Researcher: The target is an HPt domain-containing protein from Cytophagales, possibly just one domain: MYQLISPQTIIQYFGDDDEEMLREMIQIIIDTNLHDLKQLKQYYDNEEYAVIKKKCHKAKPSMSYVGAMKTRKLLEEIEGNLENSFDTYQELLRQIDIIEQELKNFLKSI

The starting minibinder is: MSEEDIRRRARKMYRRMLKIARRVKHDEDGREIVRGLAELWAEFLLRQMRKEGDPEEVKEYVREAERLMRAIREVLRE

All structures and binding changes here are computed, not measured.

In the binder, would arginine 9 to aspartate (first helix), with isoleucine 33 to methionine and leucine 40 to glutamine (second helix), strengthen the grip? On the target, Arg9 pairs with Glu24, Ile33 touches Tyr13, Ser64 and Tyr65, and Leu40 meets Ile28, Ile29 and Asn33.

Modeller: No, the predicted grip weakens greatly. The pose shifts, with Met33 against target Phe14, Pro61 and Tyr65, and Gln40 hydrogen-bonding to Thr32. Asp9 loses the salt bridge and may repel Glu24.

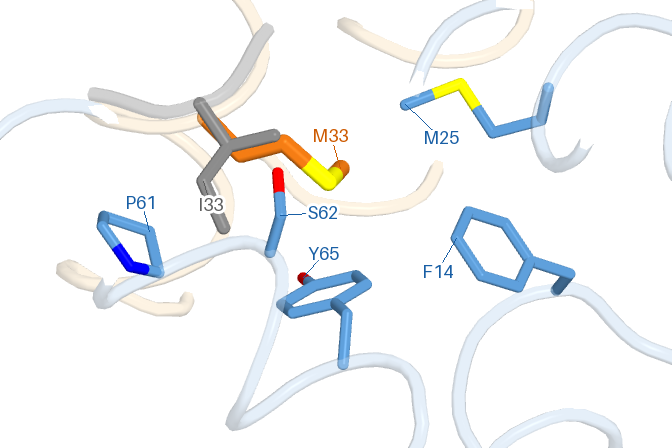
Isoleucine 33 to methionine near target Phe14, Pro61 and Tyr65, with the old side chain gray, the new orange and the target blue. The close-ups each come from a single predicted structure, whose polar contacts are dashed; a bond that most other predictions lack is treated as absent in the text.

Researcher: Gain, loss or no change from arginine 16 to alanine? This first-helix residue bonds to the target's Phe14 backbone and Asp17, and touches Met21.

Modeller: A predicted gain, making this the incumbent. Ala16 nestles against target Phe14, Asp18 and Met21. A small side chain probably fits well enough to outweigh the lost polar bonds.

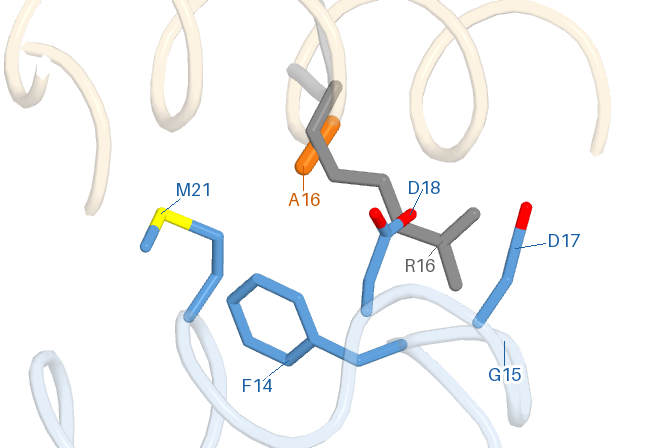
Arginine 16 to alanine near target Phe14, Asp17, Asp18 and Met21.

Researcher: Does combining methionine 13 to alanine, methionine 17 to leucine, isoleucine 20 to valine and tryptophan 41 to tyrosine bind tighter than the incumbent? The first three, on helix one, contact target Phe14, Met17 only faintly; Trp41, on helix two, touches Glu24 and Ile28.

Modeller: No, far less tightly in the prediction. The pose moves: Leu17 and Val20 reach target Met25, Tyr41 reaches Thr32, and Ala13 barely makes contact. Lost nonpolar bulk may be responsible.

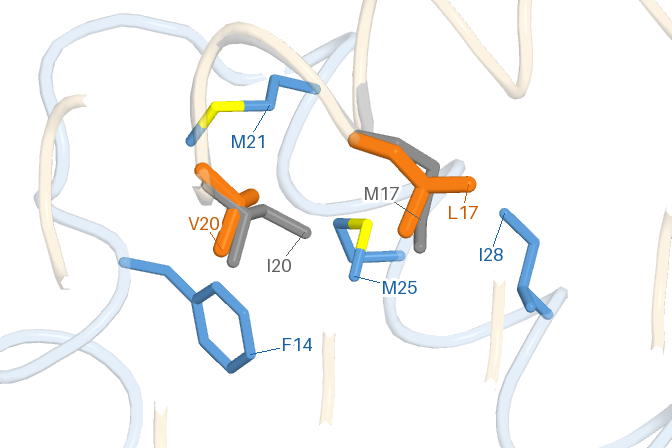
Isoleucine 20 to valine and methionine 17 to leucine near target Phe14, Met21, Met25 and Ile28.

Researcher: Better, worse or tie for arginine 9 to lysine, leucine 40 to methionine and phenylalanine 44 to valine? Arg9 pairs with target Glu24; the other two, on helix two, cover Ile28.

Modeller: Predicted worse. Lys9 keeps the bridge, but Met40 loses target Ile29, Thr32 and Asn33, and Val44 only grazes Ile28, suggesting poorer coverage.

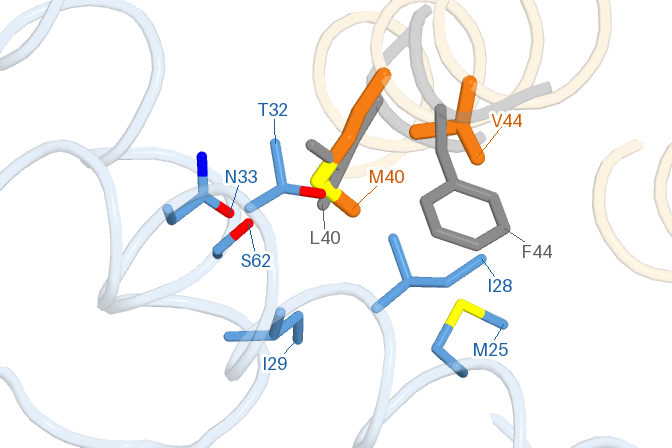
Leucine 40 to methionine and phenylalanine 44 to valine near target Ile28, Ile29 and Thr32.

Researcher: Will arginine 9 to histidine, alanine 16 to proline, lysine 19 to histidine and arginine 47 to isoleucine strengthen engagement? Ala16 touches target Phe14; the others pair, respectively, with Glu24, Asp17 and Asp18, and Asp36.

Modeller: No, predicted engagement is far weaker, with no reliable placement. Three positive charges go, and proline may distort the first helix.

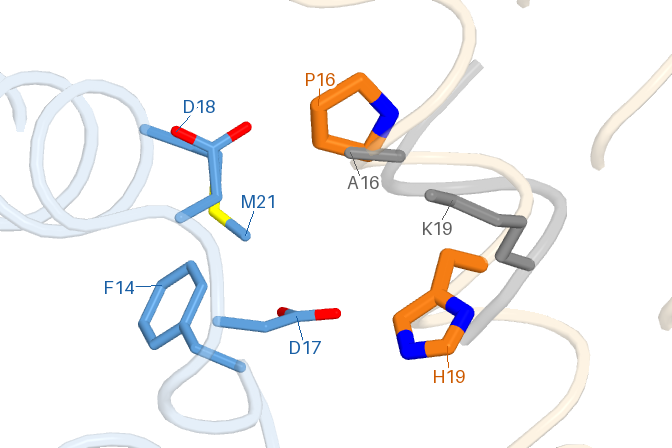
Alanine 16 to proline and lysine 19 to histidine near target Phe14, Asp17 and Asp18.

Researcher: Would isoleucine 33 to leucine strengthen the grip? Ile33 rests against target Tyr13, Ser64 and Tyr65.

Modeller: No, the modelled grip weakens sharply. Leu33 keeps those partners and adds Pro61, but binder Glu32 loses target Arg72. Different branching may disturb the second helix's seating.

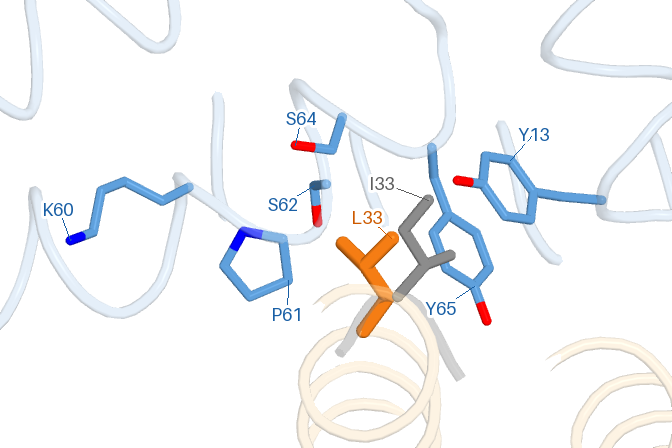
Isoleucine 33 to leucine near target Tyr13, Pro61, Ser64 and Tyr65.

Researcher: Gain, loss or no change from arginine 9 to lysine, alanine 16 to arginine, glutamate 32 to tyrosine and isoleucine 33 to valine? The old residues contact target Glu24, Phe14, Arg72 and Tyr65, respectively.

Modeller: A predicted loss. Lys9 and Val33 keep their partners, and Arg16 regains its polar bonds. Tyr32 lies against target Lys60, Pro61 and Arg72 without a salt bridge. That, or undoing the helpful alanine, could contribute.

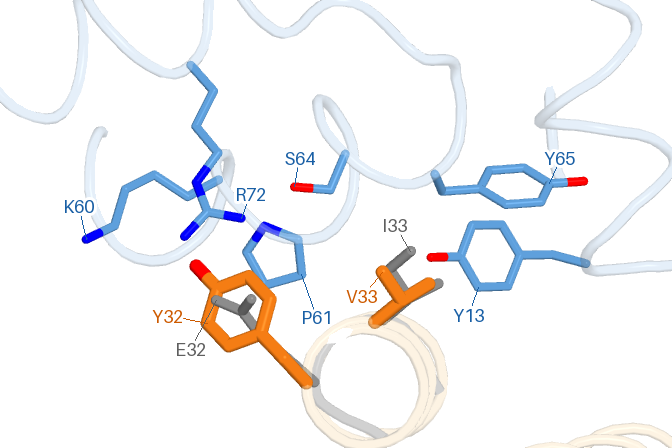
Isoleucine 33 to valine and glutamate 32 to tyrosine near target Tyr13, Tyr65 and Arg72.

Researcher: Does arginine 47 to isoleucine alone bind tighter? Arg47, on helix two, pairs with target Asp36 but sits near positive Lys55.

Modeller: No, far less tightly by prediction, and no dependable pose emerges. The salt bridge apparently outweighs any repulsion.

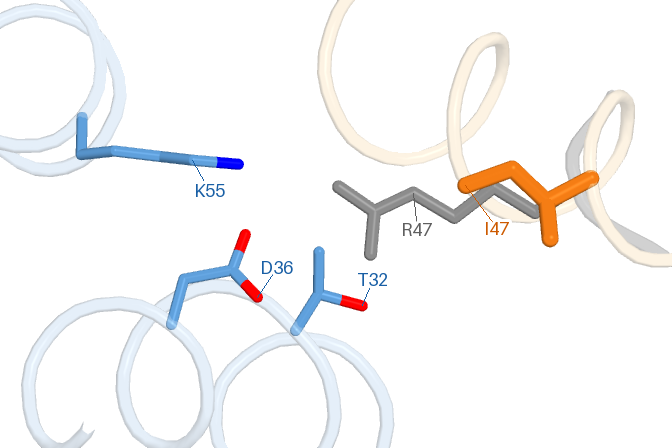
Arginine 47 to isoleucine, overlaid on the earlier pose, near target Asp36 and Lys55.

Researcher: Better, worse or tie for lysine 12 to leucine, glutamate 32 to methionine and isoleucine 33 to glutamate? Lys12, on helix one, pairs with target Glu20, Glu32 with Arg72, and Ile33 touches Tyr13 and Tyr65.

Modeller: Predicted much worse. In a shifted pose, Leu12 disengages, Met32 meets target Lys60 and Pro61, and Glu33 hydrogen-bonds to Tyr13 and Ser64. Those bonds probably cannot repay two lost bridges and a charge among aromatic rings.

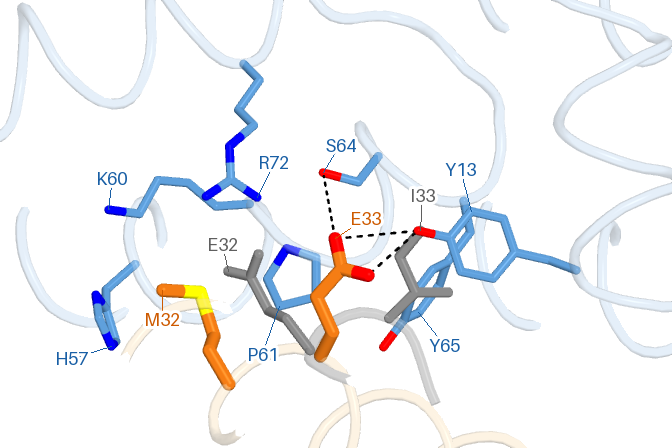
Isoleucine 33 to glutamate and glutamate 32 to methionine near target Tyr13, Lys60 and Ser64.

Researcher: Will lysine 19 to glutamate, aspartate 29 to asparagine and isoleucine 72 to glutamate strengthen engagement? Lys19 pairs with target Asp17 and Asp18; the others, on helices two and three, lack steady contacts.

Modeller: No, predicted engagement weakens. The binder shifts, Asn29 hydrogen-bonds to target Arg72, and neither new glutamate engages. The target's acidic loop plausibly repels Glu19.

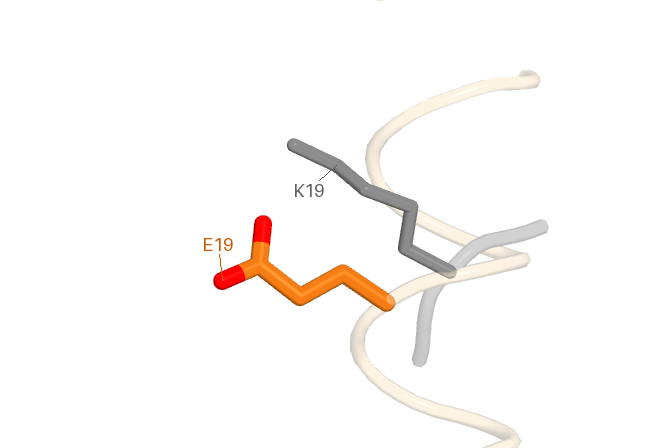
Lysine 19 to glutamate, with no target residue close enough to draw.

Researcher: Would glycine 36 to serine, phenylalanine 44 to isoleucine and arginine 47 to lysine strengthen the grip? On the target, Gly36 grazes Pro61, Phe44 covers Ile28 and Arg47 pairs with Asp36.

Modeller: No, the computed grip is far weaker. The pose moves, Ser36 brushes target Lys58, and Ile44 and Lys47 lose contact. Positive charge alone may not suffice at 47.

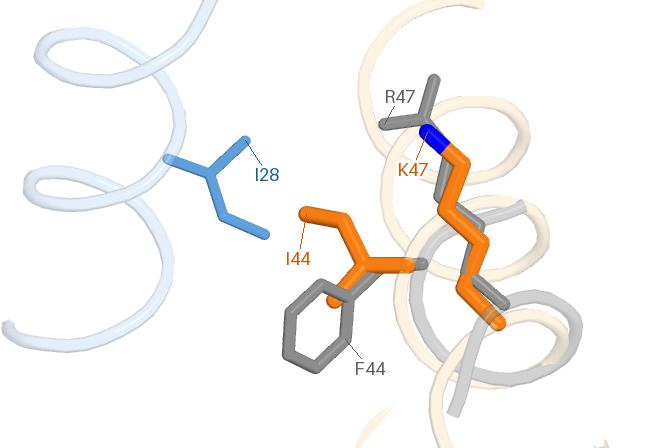
Arginine 47 to lysine and phenylalanine 44 to isoleucine near target Ile28.

Researcher: Gain, loss or no change from isoleucine 20 to valine, aspartate 27 to serine and isoleucine 33 to leucine? Both isoleucines touch target Tyr13; Asp27, in a loop, has no steady partner.

Modeller: A large predicted loss. Val20 barely reaches target Tyr13 and Phe14, Ser27 stays free, and Leu33 loses Ser64. Leucine, already costly alone, could account for it.

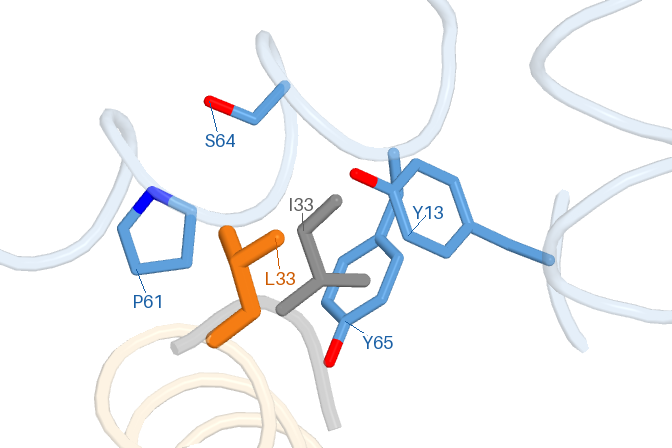
Isoleucine 33 to leucine near target Tyr13, Pro61 and Tyr65.

Researcher: Does combining lysine 12 to methionine, isoleucine 20 to tyrosine, leucine 37 to arginine and leucine 40 to isoleucine bind tighter? Their target partners include Glu20, Phe14, Met25 and Ile28, respectively.

Modeller: No, predicted binding is far looser, without a trustworthy pose. Arg37 might bury a charge in a nonpolar patch, though no substitution is isolated.

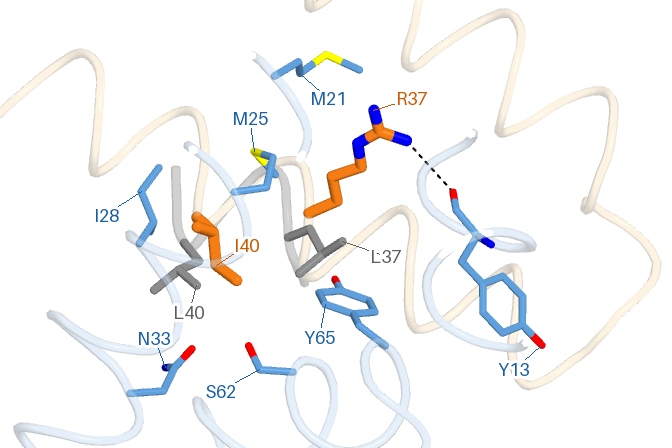
Leucine 37 to arginine and leucine 40 to isoleucine near target Met25, Ile28 and Tyr65.

Researcher: Better, worse or tie for methionine 13 to phenylalanine, methionine 17 to isoleucine, leucine 37 to methionine and leucine 40 to phenylalanine? The first three contact target Met25, Met17 faintly; Leu40 spans Ile28 to Asn33.

Modeller: Predicted much worse. Met37 adds target Phe14, but Phe13 loses it, Ile17 disengages and Phe40 retains only Ile28. Binder Arg47 also loses its bridge. The rigid rings may fit poorly.

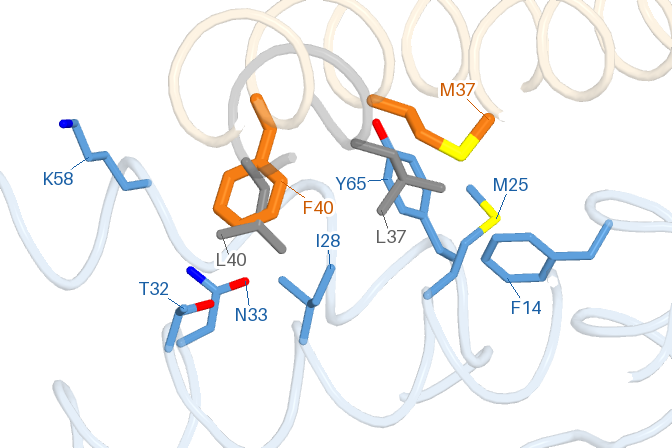
Leucine 40 to phenylalanine and leucine 37 to methionine near target Phe14, Met25 and Ile28.

Researcher: Will arginine 9 to lysine, aspartate 29 to asparagine and tryptophan 41 to tyrosine strengthen engagement? Arg9 pairs with target Glu24, Asp29 has no steady partner, and Trp41 touches Glu24 and Ile28.

Modeller: Yes, predicted engagement strengthens, and all three enter the incumbent. Lys9 bridges to and rests against target Glu24, Asn29 stays free, and Tyr41 covers Met25 and Ile28. The fit may be snugger, but credit cannot be divided.

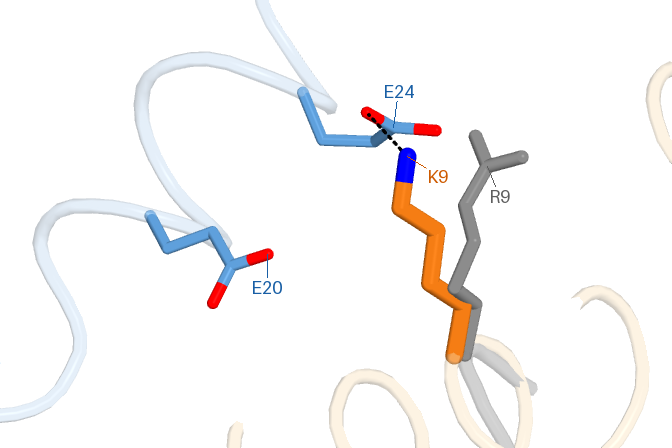
Arginine 9 to lysine near target Glu20 and Glu24.

Researcher: Would methionine 13 to alanine strengthen the grip? Met13 touches target Phe14, Met21, Glu24 and Met25.

Modeller: No, the predicted grip weakens. Ala13 reaches only Met21, probably leaving a gap.

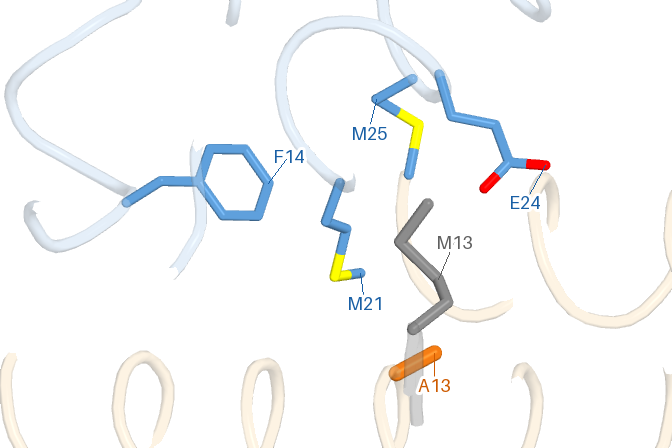
Methionine 13 to alanine near target Phe14, Met21, Glu24 and Met25.

Researcher: Gain, loss or no change from isoleucine 33 to leucine in this incumbent? Ile33 still touches target Tyr13, Ser64 and Tyr65.

Modeller: A large predicted loss. Leu33 gives up Ser64, and binder Met13 and Ala16 lose target Phe14. Again, shape seems to matter beyond hydrophobicity.

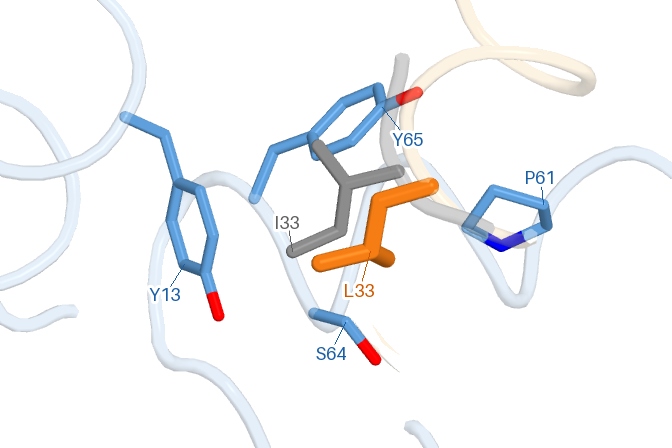
Isoleucine 33 to leucine near target Tyr13, Ser64 and Tyr65.

Researcher: Does combining glutamate 4 to proline, tyrosine 14 to leucine, leucine 18 to arginine and phenylalanine 44 to tyrosine bind tighter? The first three, on helix one, lack steady contacts; Phe44 covers target Ile28.

Modeller: Yes, more tightly in the prediction, so all four stay. Tyr44 still covers Ile28 and the others remain unengaged, so contacts don't explain the gain.

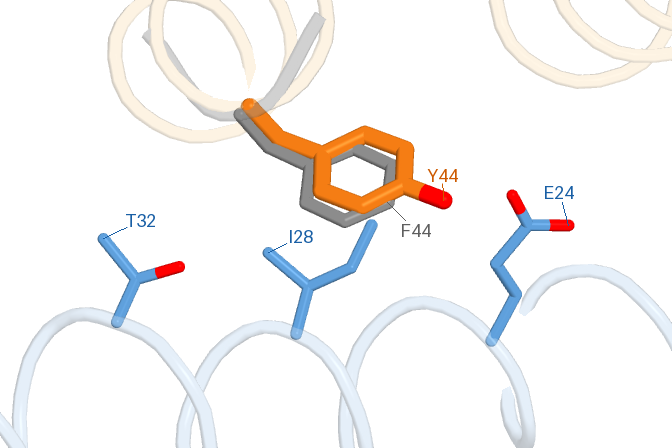
Phenylalanine 44 to tyrosine near target Glu24, Ile28 and Thr32.

Researcher: Which design is best overall?

Modeller: That last mutant, predicted to bind far better than the start: MSEPDIRRKARKMLRAMRKIARRVKHDENGREIVRGLAELYAEYLLRQMRKEGDPEEVKEYVREAERLMRAIREVLRE

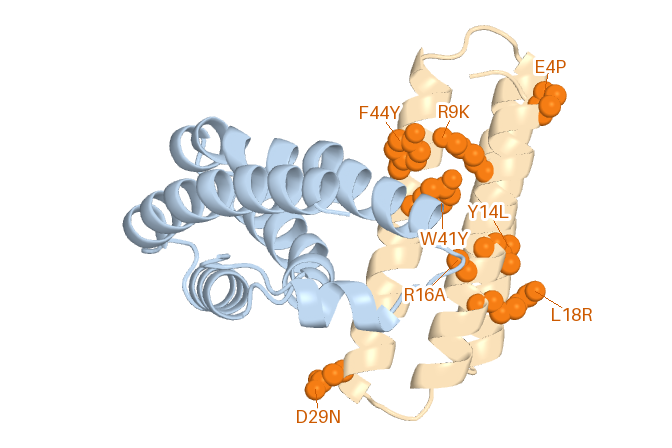
The final complex, target pale blue and binder pale orange, with changed side chains as orange spheres.

Researcher: What does this target want from a binder?

Modeller: The predictions favor close nonpolar packing on target Tyr13, Phe14, Met21, Met25, Ile28 and Tyr65. In the binder, that means methionine at 13, small alanine at 16, isoleucine at 20 and 33, leucine at 37 and 40, and aromatic rings at 41 and 44.

They also favor complementary charges around that patch: binder Lys12 with target Glu20, Lys19 with Asp17 and Asp18, Glu32 with Arg72, and Arg47 with Asp36.

Single substitutions give the clearest warnings: avoid leucine at 33, isoleucine at 47 and alanine at 13. Combined mutants suggest also avoiding charges in the nonpolar patch and acids facing the target's acids.